Side-chain replacements in a nanobody against a bacterial DUF427 domain-containing protein

Target sequence: MEPLGRVTAHPSGVTLEKRYRAVWNGAVVAESTDTVVVDGNHYFPLAGVRMENLRASTSHTTCYWKGEASYYDVVVGDRVNKDAAWYYPDPSPAAARIKDRVAFWHGVKVESAEPSAK

Starting nanobody (VHH) sequence: QVQLVESVGGLVQPGDSLRLSCAASGPTFSKIGVAWFRQVPGKEREFVSHISPGGHTNYADSVEGRFTISRDSAKRTVYLQMNTLAPEDTAAYYCAAIGPGPSFSYSPEWYESWGQGTLVTVSS

Folding the sequences together gives this model.
């Protein structure tokens, strides 16, 4: 049974935090209850990222409001998904809250890890 | 993958306005950035304008102040309003989508989905 996430007490009740995970080629490469959502993408804190599944890429892109993105390839076994993860090591002020967080695309599925039972 | 369809362009006079639309199909409209590029035969595609999923906008210097990009989530459509058109704006115009994922690049190669292009001619 998967946990429902960390329970955070509130004066009027109990709040459950959603757990998200990034999955590619049968492996969970990141998981956290502390993602930040920007432009519909979940940005995972480094503590929730499996760095052994990431390989530094020389690719960069520049966003006019977030700054320069750096990339990782996602590696699972002998399979490589080039530039499938990105992060902003030095973001513009408007994007400060995603600094060093890692987001995923290119077939890496980001999904909630909700329990299947009621 | 999102599929993109541009509106019909046109032949106009210098100083005229024209509005292009880019209709998107597929489940991810709210997570894609959309750019307009343009191309004169024999040259590389040139960045014109971009709008992020969250509505941030950017323009090439040559069009800033004359062109306006917008998006309508209900119609799943991005618009390019082109005012004060000049002969230098004559080109094939393409909309392109990036994402889900990174929502912007100046470089065409990062865009995974492209419209078929529409010709805008400003008479000289």
């Amino acid at each position: 049974m998967e946990p429902l996430g960390r329970v955070t007490a509130h004066p009027s009740g109990v709040t459950l935090e959603k757990r998200y995970r990034a999955v590619w080629n049968g492996a969970v490469v990141a998981e956290s209850t502390d993602t930040v959502v920007v432009d519909g993408n979940h940005y995972f804190p480094l503590a929730g990222v499996r760095m052994e599944n990431l390989r530094a890429s020389t690719s960069h892109t520049t966003c006019y409001w977030k700054g320069e993105a750096s990339y990782y390839d996602v590696v699972v076994g002998d399979r490589v998904n080039k530039d499938a993860a990105w992060y902003y090591p030095d973001p513009s002020p408007a994007a400060a809250r995603i600094k060093d967080r890692v987001a995923f695309w290119h077939g890496v599925k980001v999904e909630s890890a909700e329990p299947s039972a009621k | 993958q999102v599929q993109l369809v541009e509106s019909v362009g046109g032949l106009v006079q210098p100083g005229d306005s024209l509005r292009l639309s880019c209709a998107a199909s597929g489940p991810t409209f709210s997570k894609i950035g959309v750019a307009w590029f343009r191309q004169v035969p024999g040259k590389e595609r040139e960045f014109v304008s971009h709008i992020s999923p969250g509505g941030h906008t950017n323009y090439a210097d040559s069009v800033e102040g004359r062109f306006t990009i917008s998006r309508d989530s209900a119609k799943r459509t991005v618009y390019l309003q082109m005012n004060t058109l000049a002969p230098e704006d004559t080109a094939a115009y393409y909309c392109a989508a990036i994402g889900p994922g990174p929502s912007f690049s100046y470089s065409p190669e990062w865009y995974e989905s492209w419209g078929q292009g529409t010709l805008v001619t400003v008479s000289s």

The site combined target strands bearing Asn41, Cys63, Lys66, Tyr71 and Trp86 with loops bearing Asp39, Tyr64, Trp65 and Trp105. The starting binder's CDR2 lay against target Asp39, Tyr64 and Trp65, while its CDR3 reached the aromatic patch formed by target Tyr71, Trp86 and Trp105. Numbering is sequential along each chain and follows no antibody scheme.

All structures and all changes in binding were computed predictions, and none was checked by experiment. Each variant was made from the running best, initially the starting design, and displaced it only by ranking higher.

1. With p.Tyr106Phe in CDR3, the variant ranked level with the running best and was not kept. Binder Tyr106 had only grazed target Thr62 and Tyr64, and phenylalanine made no lasting contact. The hydroxyl that distinguishes the two rings therefore seemed to contribute little.

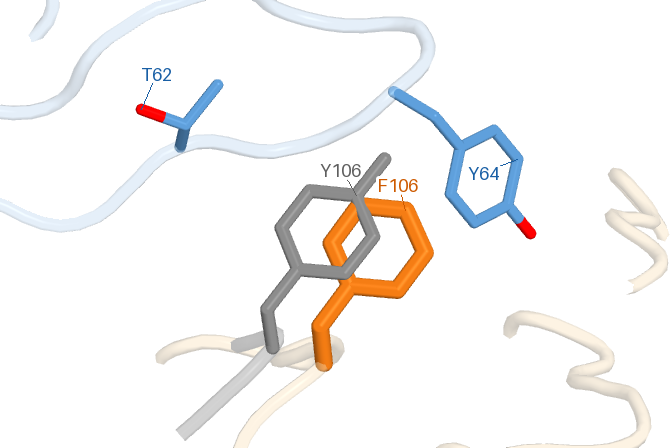
The p.Tyr106Phe replacement, with the old side chain in gray, the new one in orange, and target Thr62 and Tyr64 in blue. Here and below, any dashes link polar atoms that lie close in one sampled model; some don't hold up in repeat predictions, and the text doesn't count them.

2. Combining p.His50Tyr, p.Gly99Leu and p.Pro102Leu made predicted binding far weaker. Binder His50 had hydrogen-bonded to and rested against target Tyr64, binder Gly99 had brushed target Trp105, and binder Pro102 had sat on the aromatic patch. The variant could not be placed reliably. All three replacements added bulk, so crowding was plausible, but none could be blamed individually.

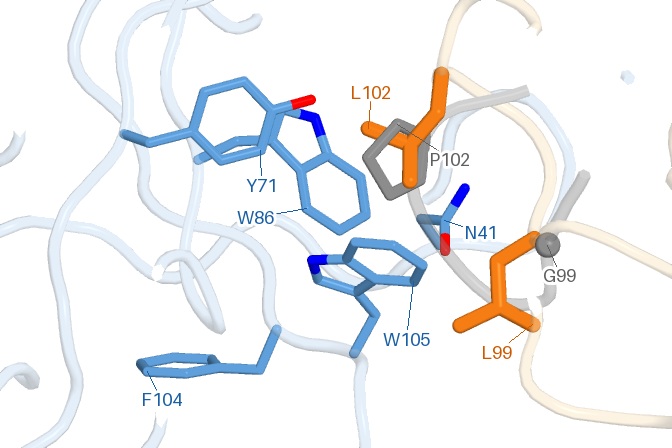
Replacements p.Pro102Leu and p.Gly99Leu with target Asn41, Tyr71, Trp86 and Trp105.

3. The variant carrying p.Pro53Ile, p.Gly101Leu and p.Phe104Met ranked far lower. Previously, binder Pro53 had touched target Asp39, the binder Gly101 backbone had hydrogen-bonded to target Asn41, and binder Phe104 had lain along target Thr62, Cys63 and Tyr64. No dependable complex emerged. Glycine permits backbone angles that leucine disfavors, so a distorted CDR3 was one possible cause.

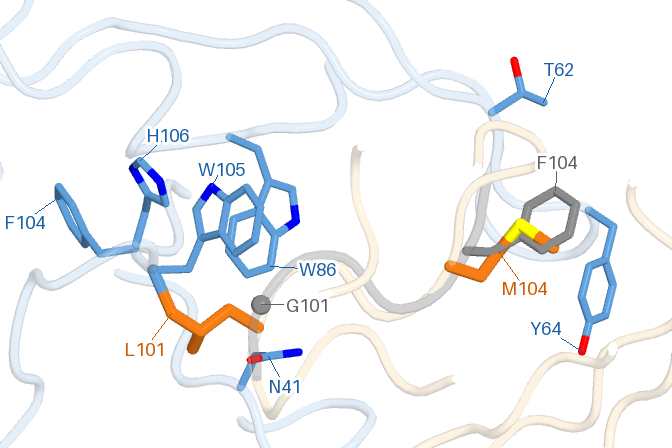
Replacements p.Phe104Met and p.Gly101Leu with target Asn41, Thr62, Tyr64 and Trp105.

4. Predicted binding was essentially unchanged by p.Trp110Tyr, and tryptophan stayed. In CDR3, its broad ring had contacted target Ser59, Thr61, Tyr71, Asp83 and Trp105, whereas tyrosine only skimmed Thr61. Binder Lys31 meanwhile gained contact with target Gly40. Either that compensated, or the tryptophan contacts mattered less than their extent suggested.

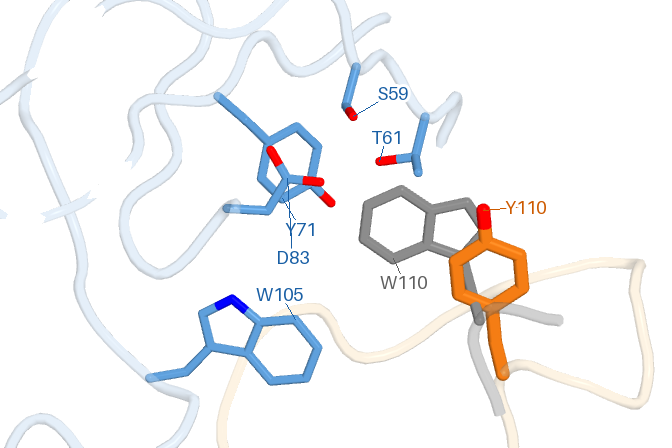
Replacement p.Trp110Tyr with target Ser59, Thr61, Tyr71, Asp83 and Trp105.

5. Together, p.His56Tyr, p.Tyr106Arg and p.Trp110Phe ranked much worse. Binder His56 in CDR2 had lain against target Tyr64 and Trp65, with a backbone hydrogen bond to Tyr64. The new complex was too uncertain to interpret. Binder positions 106 and 110 had each tolerated an aromatic exchange, which cast some suspicion on the larger ring at 56 or the new charge at 106.

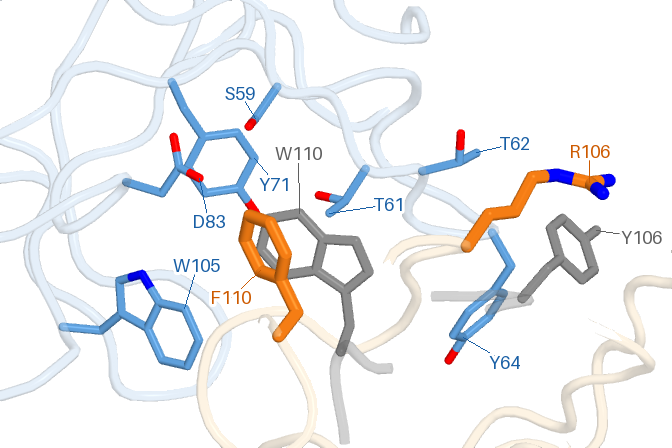
Replacements p.Trp110Phe and p.Tyr106Arg with target Thr61, Thr62, Tyr64, Tyr71 and Trp105.

6. Predicted binding became much weaker with p.Gly54Asp, p.Thr57Met and p.Pro102Tyr. Binder Gly54 had made a backbone hydrogen bond to target Asp39, while binder Thr57 had scarcely reached target Tyr64. Without a trustworthy model of the variant, the cause stayed open. Aspartate might have repelled target Asp39, or tyrosine might have fitted the aromatic patch poorly where the compact binder Pro102 had been.

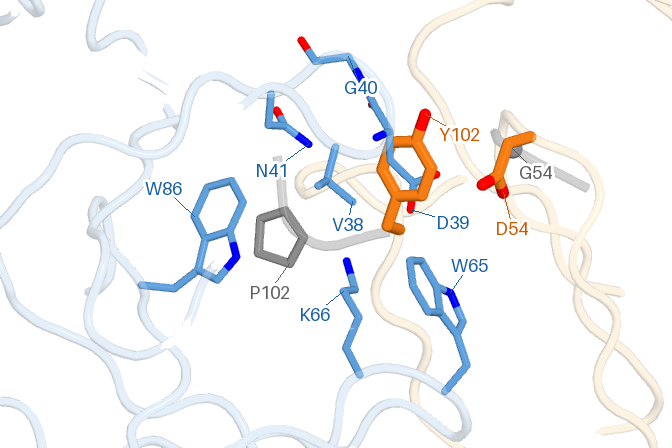
Replacements p.Pro102Tyr and p.Gly54Asp, laid onto the earlier design's pose, with target Asp39, Asn41, Lys66 and Trp86.

7. The set p.Gly54Lys, p.Asn58Gln and p.Ser103Thr ranked far lower than the running best. Binder Gly54 and Ser103 had both hydrogen-bonded to target Asp39, and binder Asn58 had leaned on target Tyr64. The variant found no well-defined position. Although lysine could in principle complement an aspartate, its long side chain may have disturbed the close approach that glycine allowed.

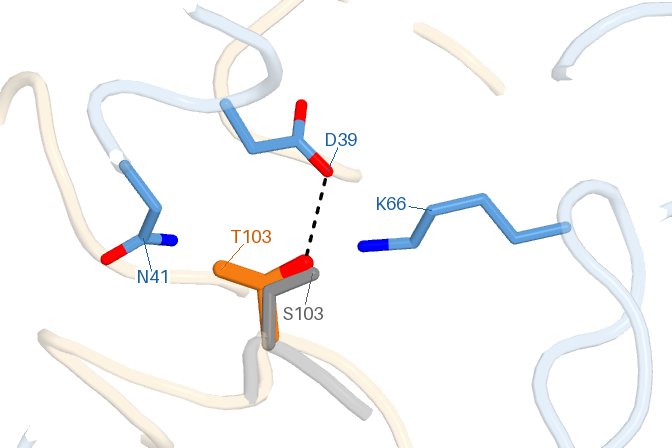
Replacement p.Ser103Thr with target Asp39, Asn41 and Lys66.

8. Introducing p.Pro53Leu, p.Gly54Tyr and p.Ser103Phe gave far weaker predicted binding. All three original binder residues had contacted target Asp39, and no credible arrangement was obtained for their successors. Surrounding a carboxylate with bulky, largely nonpolar groups while removing a serine hydroxyl probably suited this region poorly.

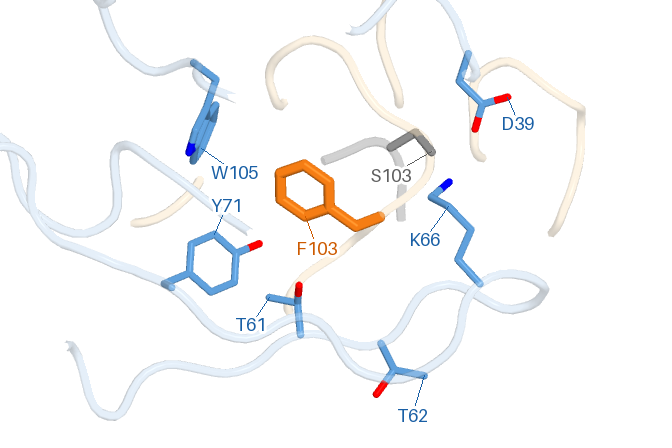
Replacement p.Ser103Phe with target Asp39, Thr62, Lys66, Tyr71 and Trp105.

9. A variant with p.Ser52Lys, p.Gly101Glu and p.Tyr106Phe ranked far worse. Binder Ser52 had lightly touched target Asp39, Tyr64 and Trp65, and binder Gly101 had bonded through its backbone to target Asn41. The new contacts could not be established. Since p.Tyr106Phe alone had been neutral, the long, charged side chains at 52 and 101 were the likelier causes.

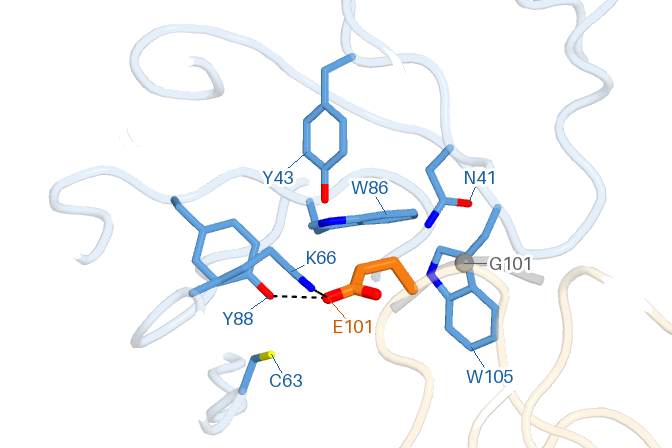
Replacement p.Gly101Glu with target Asn41, Tyr43, Lys66, Trp86 and Tyr88.

10. With p.His50Leu, p.Pro53Asn and p.Gly54Lys, all in CDR2, the design ranked much lower. Its placement on the target was unresolved. Leucine could not reproduce the side-chain hydrogen bond from binder His50 to target Tyr64, and the other replacements altered the turn beside target Asp39. Every variant lacking binder Gly54 had fared badly, though always with other changes present.

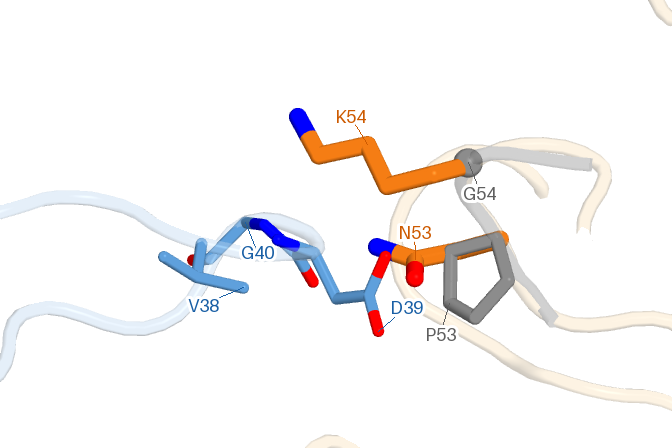
Replacements p.Gly54Lys and p.Pro53Asn, laid onto the earlier design's pose, with target Val38, Asp39 and Gly40.

11. With p.Lys31Thr, p.Asn58Lys and p.Ser103Asp, predicted binding was far stronger, and this variant became the running best. In CDR1, Thr31 settled against target Gly40, where lysine had only brushed Asp39 and Gly40. Binder Lys58 kept the contact with target Tyr64. Binder Asp103 exchanged the serine's hydrogen bond to target Asp39 for a salt bridge with target Lys66. That pairing may have outweighed repulsion from the nearby Asp39, although no replacement was tested alone.

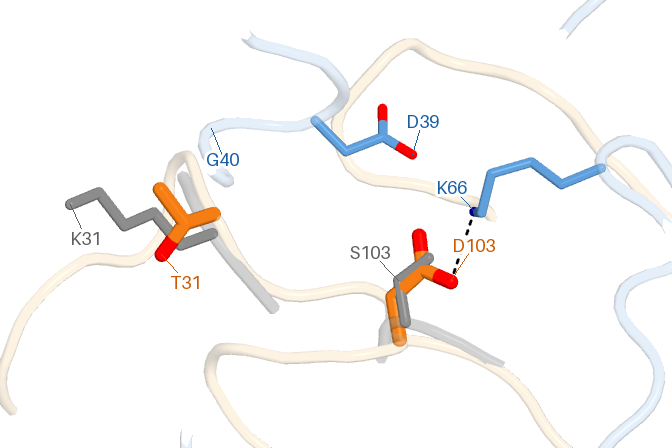
Replacements p.Ser103Asp and p.Lys31Thr with target Asp39, Gly40 and Lys66.

12. The combination p.His56Ile, p.Ile98Pro and p.Glu112Ala ranked higher and was carried forward. Binder Ile56 preserved the backbone hydrogen bond to target Tyr64 and offered a nonpolar surface to the rings of Tyr64 and Trp65. In CDR3, Pro98 touched target Asp39 where isoleucine had touched target Trp105, and Ala112 gave up a hydrogen bond to target His106. The binder also shifted: its Thr31 and Gly33 formed backbone hydrogen bonds to target Asp39, and its Ser52 met target Trp65. Binder Pro53 and Gly54 let go of Asp39, and binder Thr31 left target Gly40. The gain may have reflected this rearrangement as a whole.

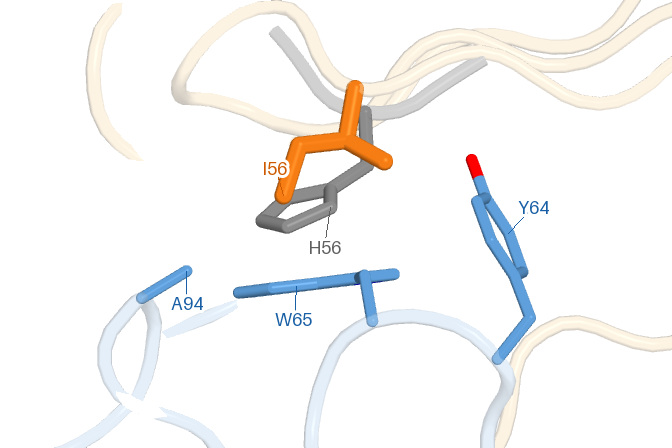
Replacement p.His56Ile, with the old binder laid onto the new pose, beside target Tyr64, Trp65 and Ala94.

13. The single replacement p.Ile56Leu left the ranking about the same, so isoleucine was retained. Leucine kept the backbone hydrogen bond to target Tyr64 and the contact with Trp65, but no longer nestled against Tyr64. Binder Ser52 gained a backbone hydrogen bond to that tyrosine, possibly offsetting the loss.

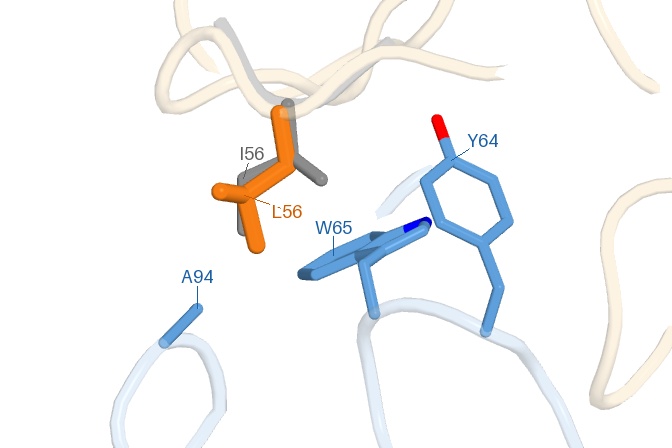
Replacement p.Ile56Leu with target Tyr64, Trp65 and Ala94.

14. Much weaker predicted binding followed p.Ser52Leu, p.Ile56Asp and p.Asp103Thr. In the running best, binder Ser52 had contacted target Trp65, binder Ile56 had covered target Tyr64 and Trp65, and binder Asp103 had adjoined target Cys63. The variant yielded no reliable structure of the complex. A carboxylate against aromatic rings, extra bulk at 52 and loss of charge at 103 were all plausible liabilities.

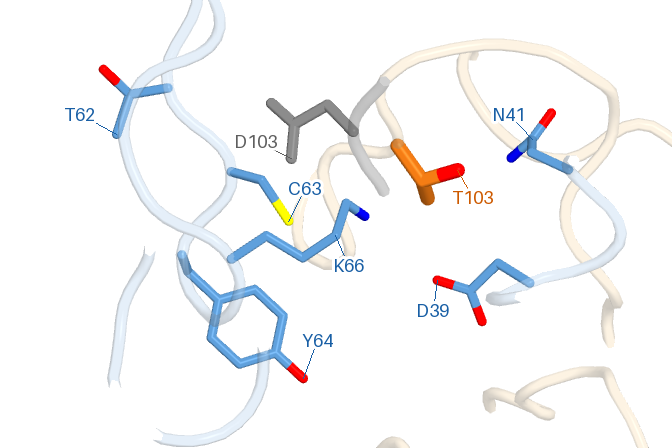
Replacement p.Asp103Thr with target Asp39, Asn41, Cys63 and Lys66.

15. On its own, p.Ser105Glu in CDR3 ranked better and became the running best. Serine had made no persistent contact, whereas the longer glutamate reached target Tyr64. Binder His50 gained a backbone hydrogen bond to Tyr64, and binder Asp103 lay against target Lys66 and near target Asp39. Binder Pro102 lost backbone hydrogen bonds to target Lys66 and Tyr88, and binder Phe104 left Tyr64. The benefit belonged to this replacement, but could have arisen through either its own contact or these adjustments.

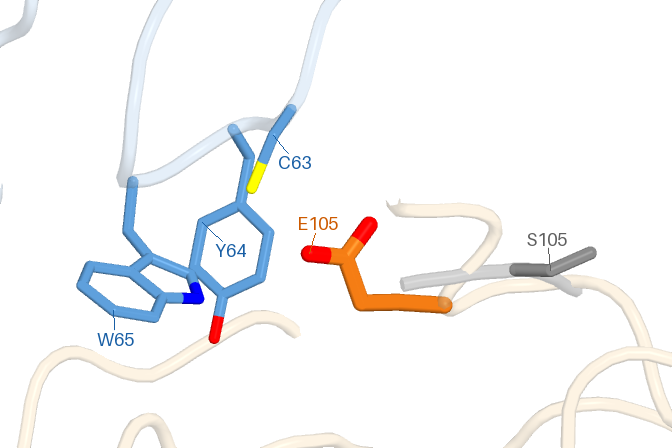
Replacement p.Ser105Glu with target Cys63, Tyr64 and Trp65.

16. The variant bearing p.Pro53Leu, p.Lys58Trp and p.Glu105Tyr ranked lower and was dropped. Binder Leu53 kept the proline's contact with target Trp65 and added target Val38. Binder Trp58 and Tyr105 both touched target Tyr64, as their predecessors had. The contacts did not explain the decline.

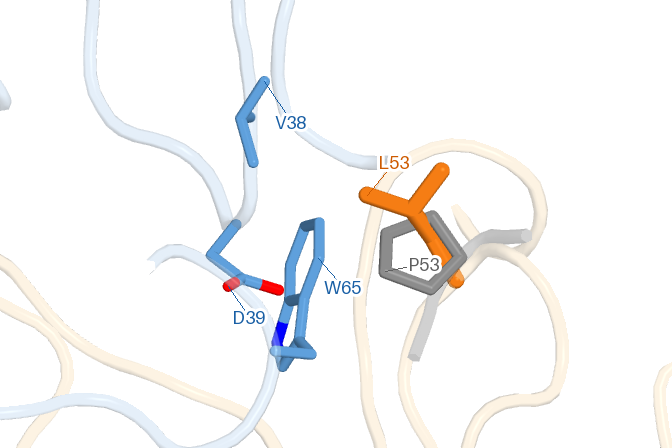
Replacement p.Pro53Leu with target Val38, Asp39 and Trp65.

17. After p.Thr31Glu, p.Pro53Gly and p.Gly99Met, predicted binding was far weaker. Binder Glu31 lost the backbone-to-backbone hydrogen bond with target Asp39, and binder Met99 lacked glycine's faint contacts with target Asp39 and Asn41. Binder Gly53 left target Trp65 for a backbone hydrogen bond to Asp39. Elsewhere, binder Gly33 and Pro98 disengaged from Asp39, and binder His50 lost its backbone bond to target Tyr64. Repulsion between the new glutamate and Asp39 may have helped to loosen this network.

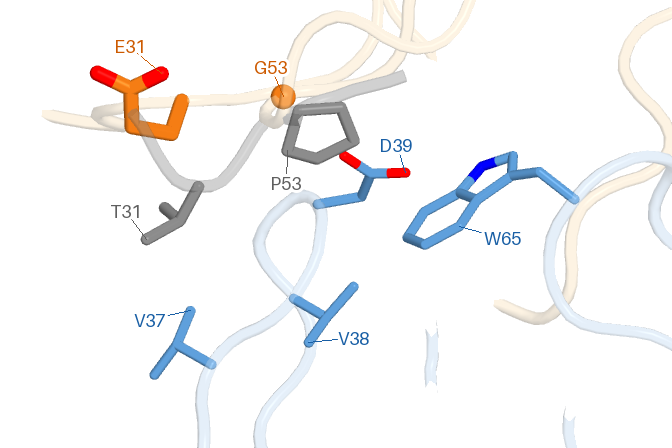
Replacements p.Thr31Glu and p.Pro53Gly with target Val37, Val38, Asp39 and Trp65.

18. Made together, p.Pro53Ser, p.Gly99Ser and p.Glu105Gln ranked much worse. Binder Ser53 lost the contact with target Trp65, binder Ser99 only grazed target Asp39, and binder Gln105 still met target Tyr64. Losing the rigid proline ring could have mattered, as could losing glycine's flexibility or glutamate's charge, but these effects were not separated.

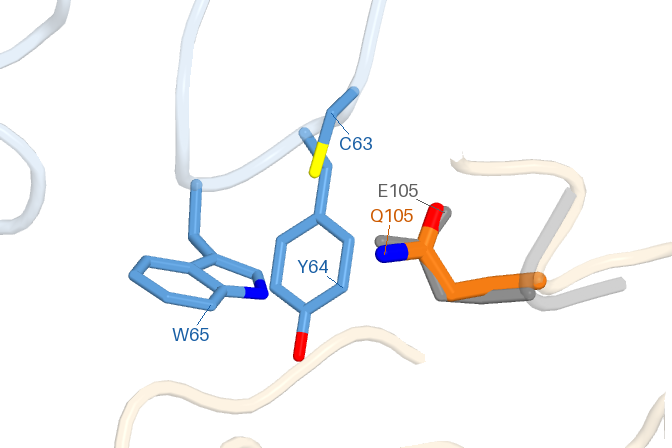
Replacement p.Glu105Gln with target Cys63, Tyr64 and Trp65.

The overall best was variant 15, which carried p.Lys31Thr, p.His56Ile, p.Asn58Lys, p.Ile98Pro, p.Ser103Asp, p.Ser105Glu and p.Glu112Ala. It ranked far higher than the starting design, and its interface was modelled with confidence.

Final nanobody sequence: QVQLVESVGGLVQPGDSLRLSCAASGPTFSTIGVAWFRQVPGKEREFVSHISPGGITKYADSVEGRFTISRDSAKRTVYLQMNTLAPEDTAAYYCAAPGPGPDFEYSPEWYASWGQGTLVTVSS

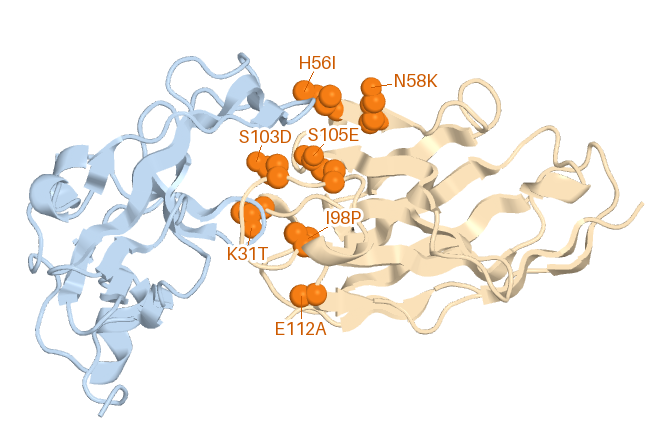
The whole final complex, with the target in pale blue, the binder in pale orange, and side chains that differ from the start as orange spheres.

The predictions favored a binder that enclosed target Tyr64 and Trp65. Binder His50 supplied hydrogen bonds to Tyr64, the compact Ser52 and Pro53 met Trp65, and either isoleucine or leucine served at position 56. The long side chains of binder Lys58 and Glu105 also lay against Tyr64, with Glu105 the only improvement demonstrated in isolation.

At target Asp39, the favored arrangement used backbone hydrogen bonds from binder Thr31 and Gly33, supported by contacts from binder Ile32 and Pro98. Binder Trp110 also ended up there, although it had been exchangeable for tyrosine in the starting design. Within CDR3, the models favored Gly101 for its backbone bond to target Asn41, and Pro102 against target Tyr71, Trp86 and Trp105, with binder Phe104 also on Trp105. An acidic side chain at binder position 103 paired with target Lys66 and hydrogen-bonded to target Tyr88.

The predictions disfavored variants that enlarged binder Gly54, Gly99 or Gly101, replaced binder His50, Ser52, Pro53 or Pro102, or put an acid at binder position 31 or 56. Each of those changes came in a combination, so they marked choices to treat with caution, without showing that any one alone weakened predicted binding.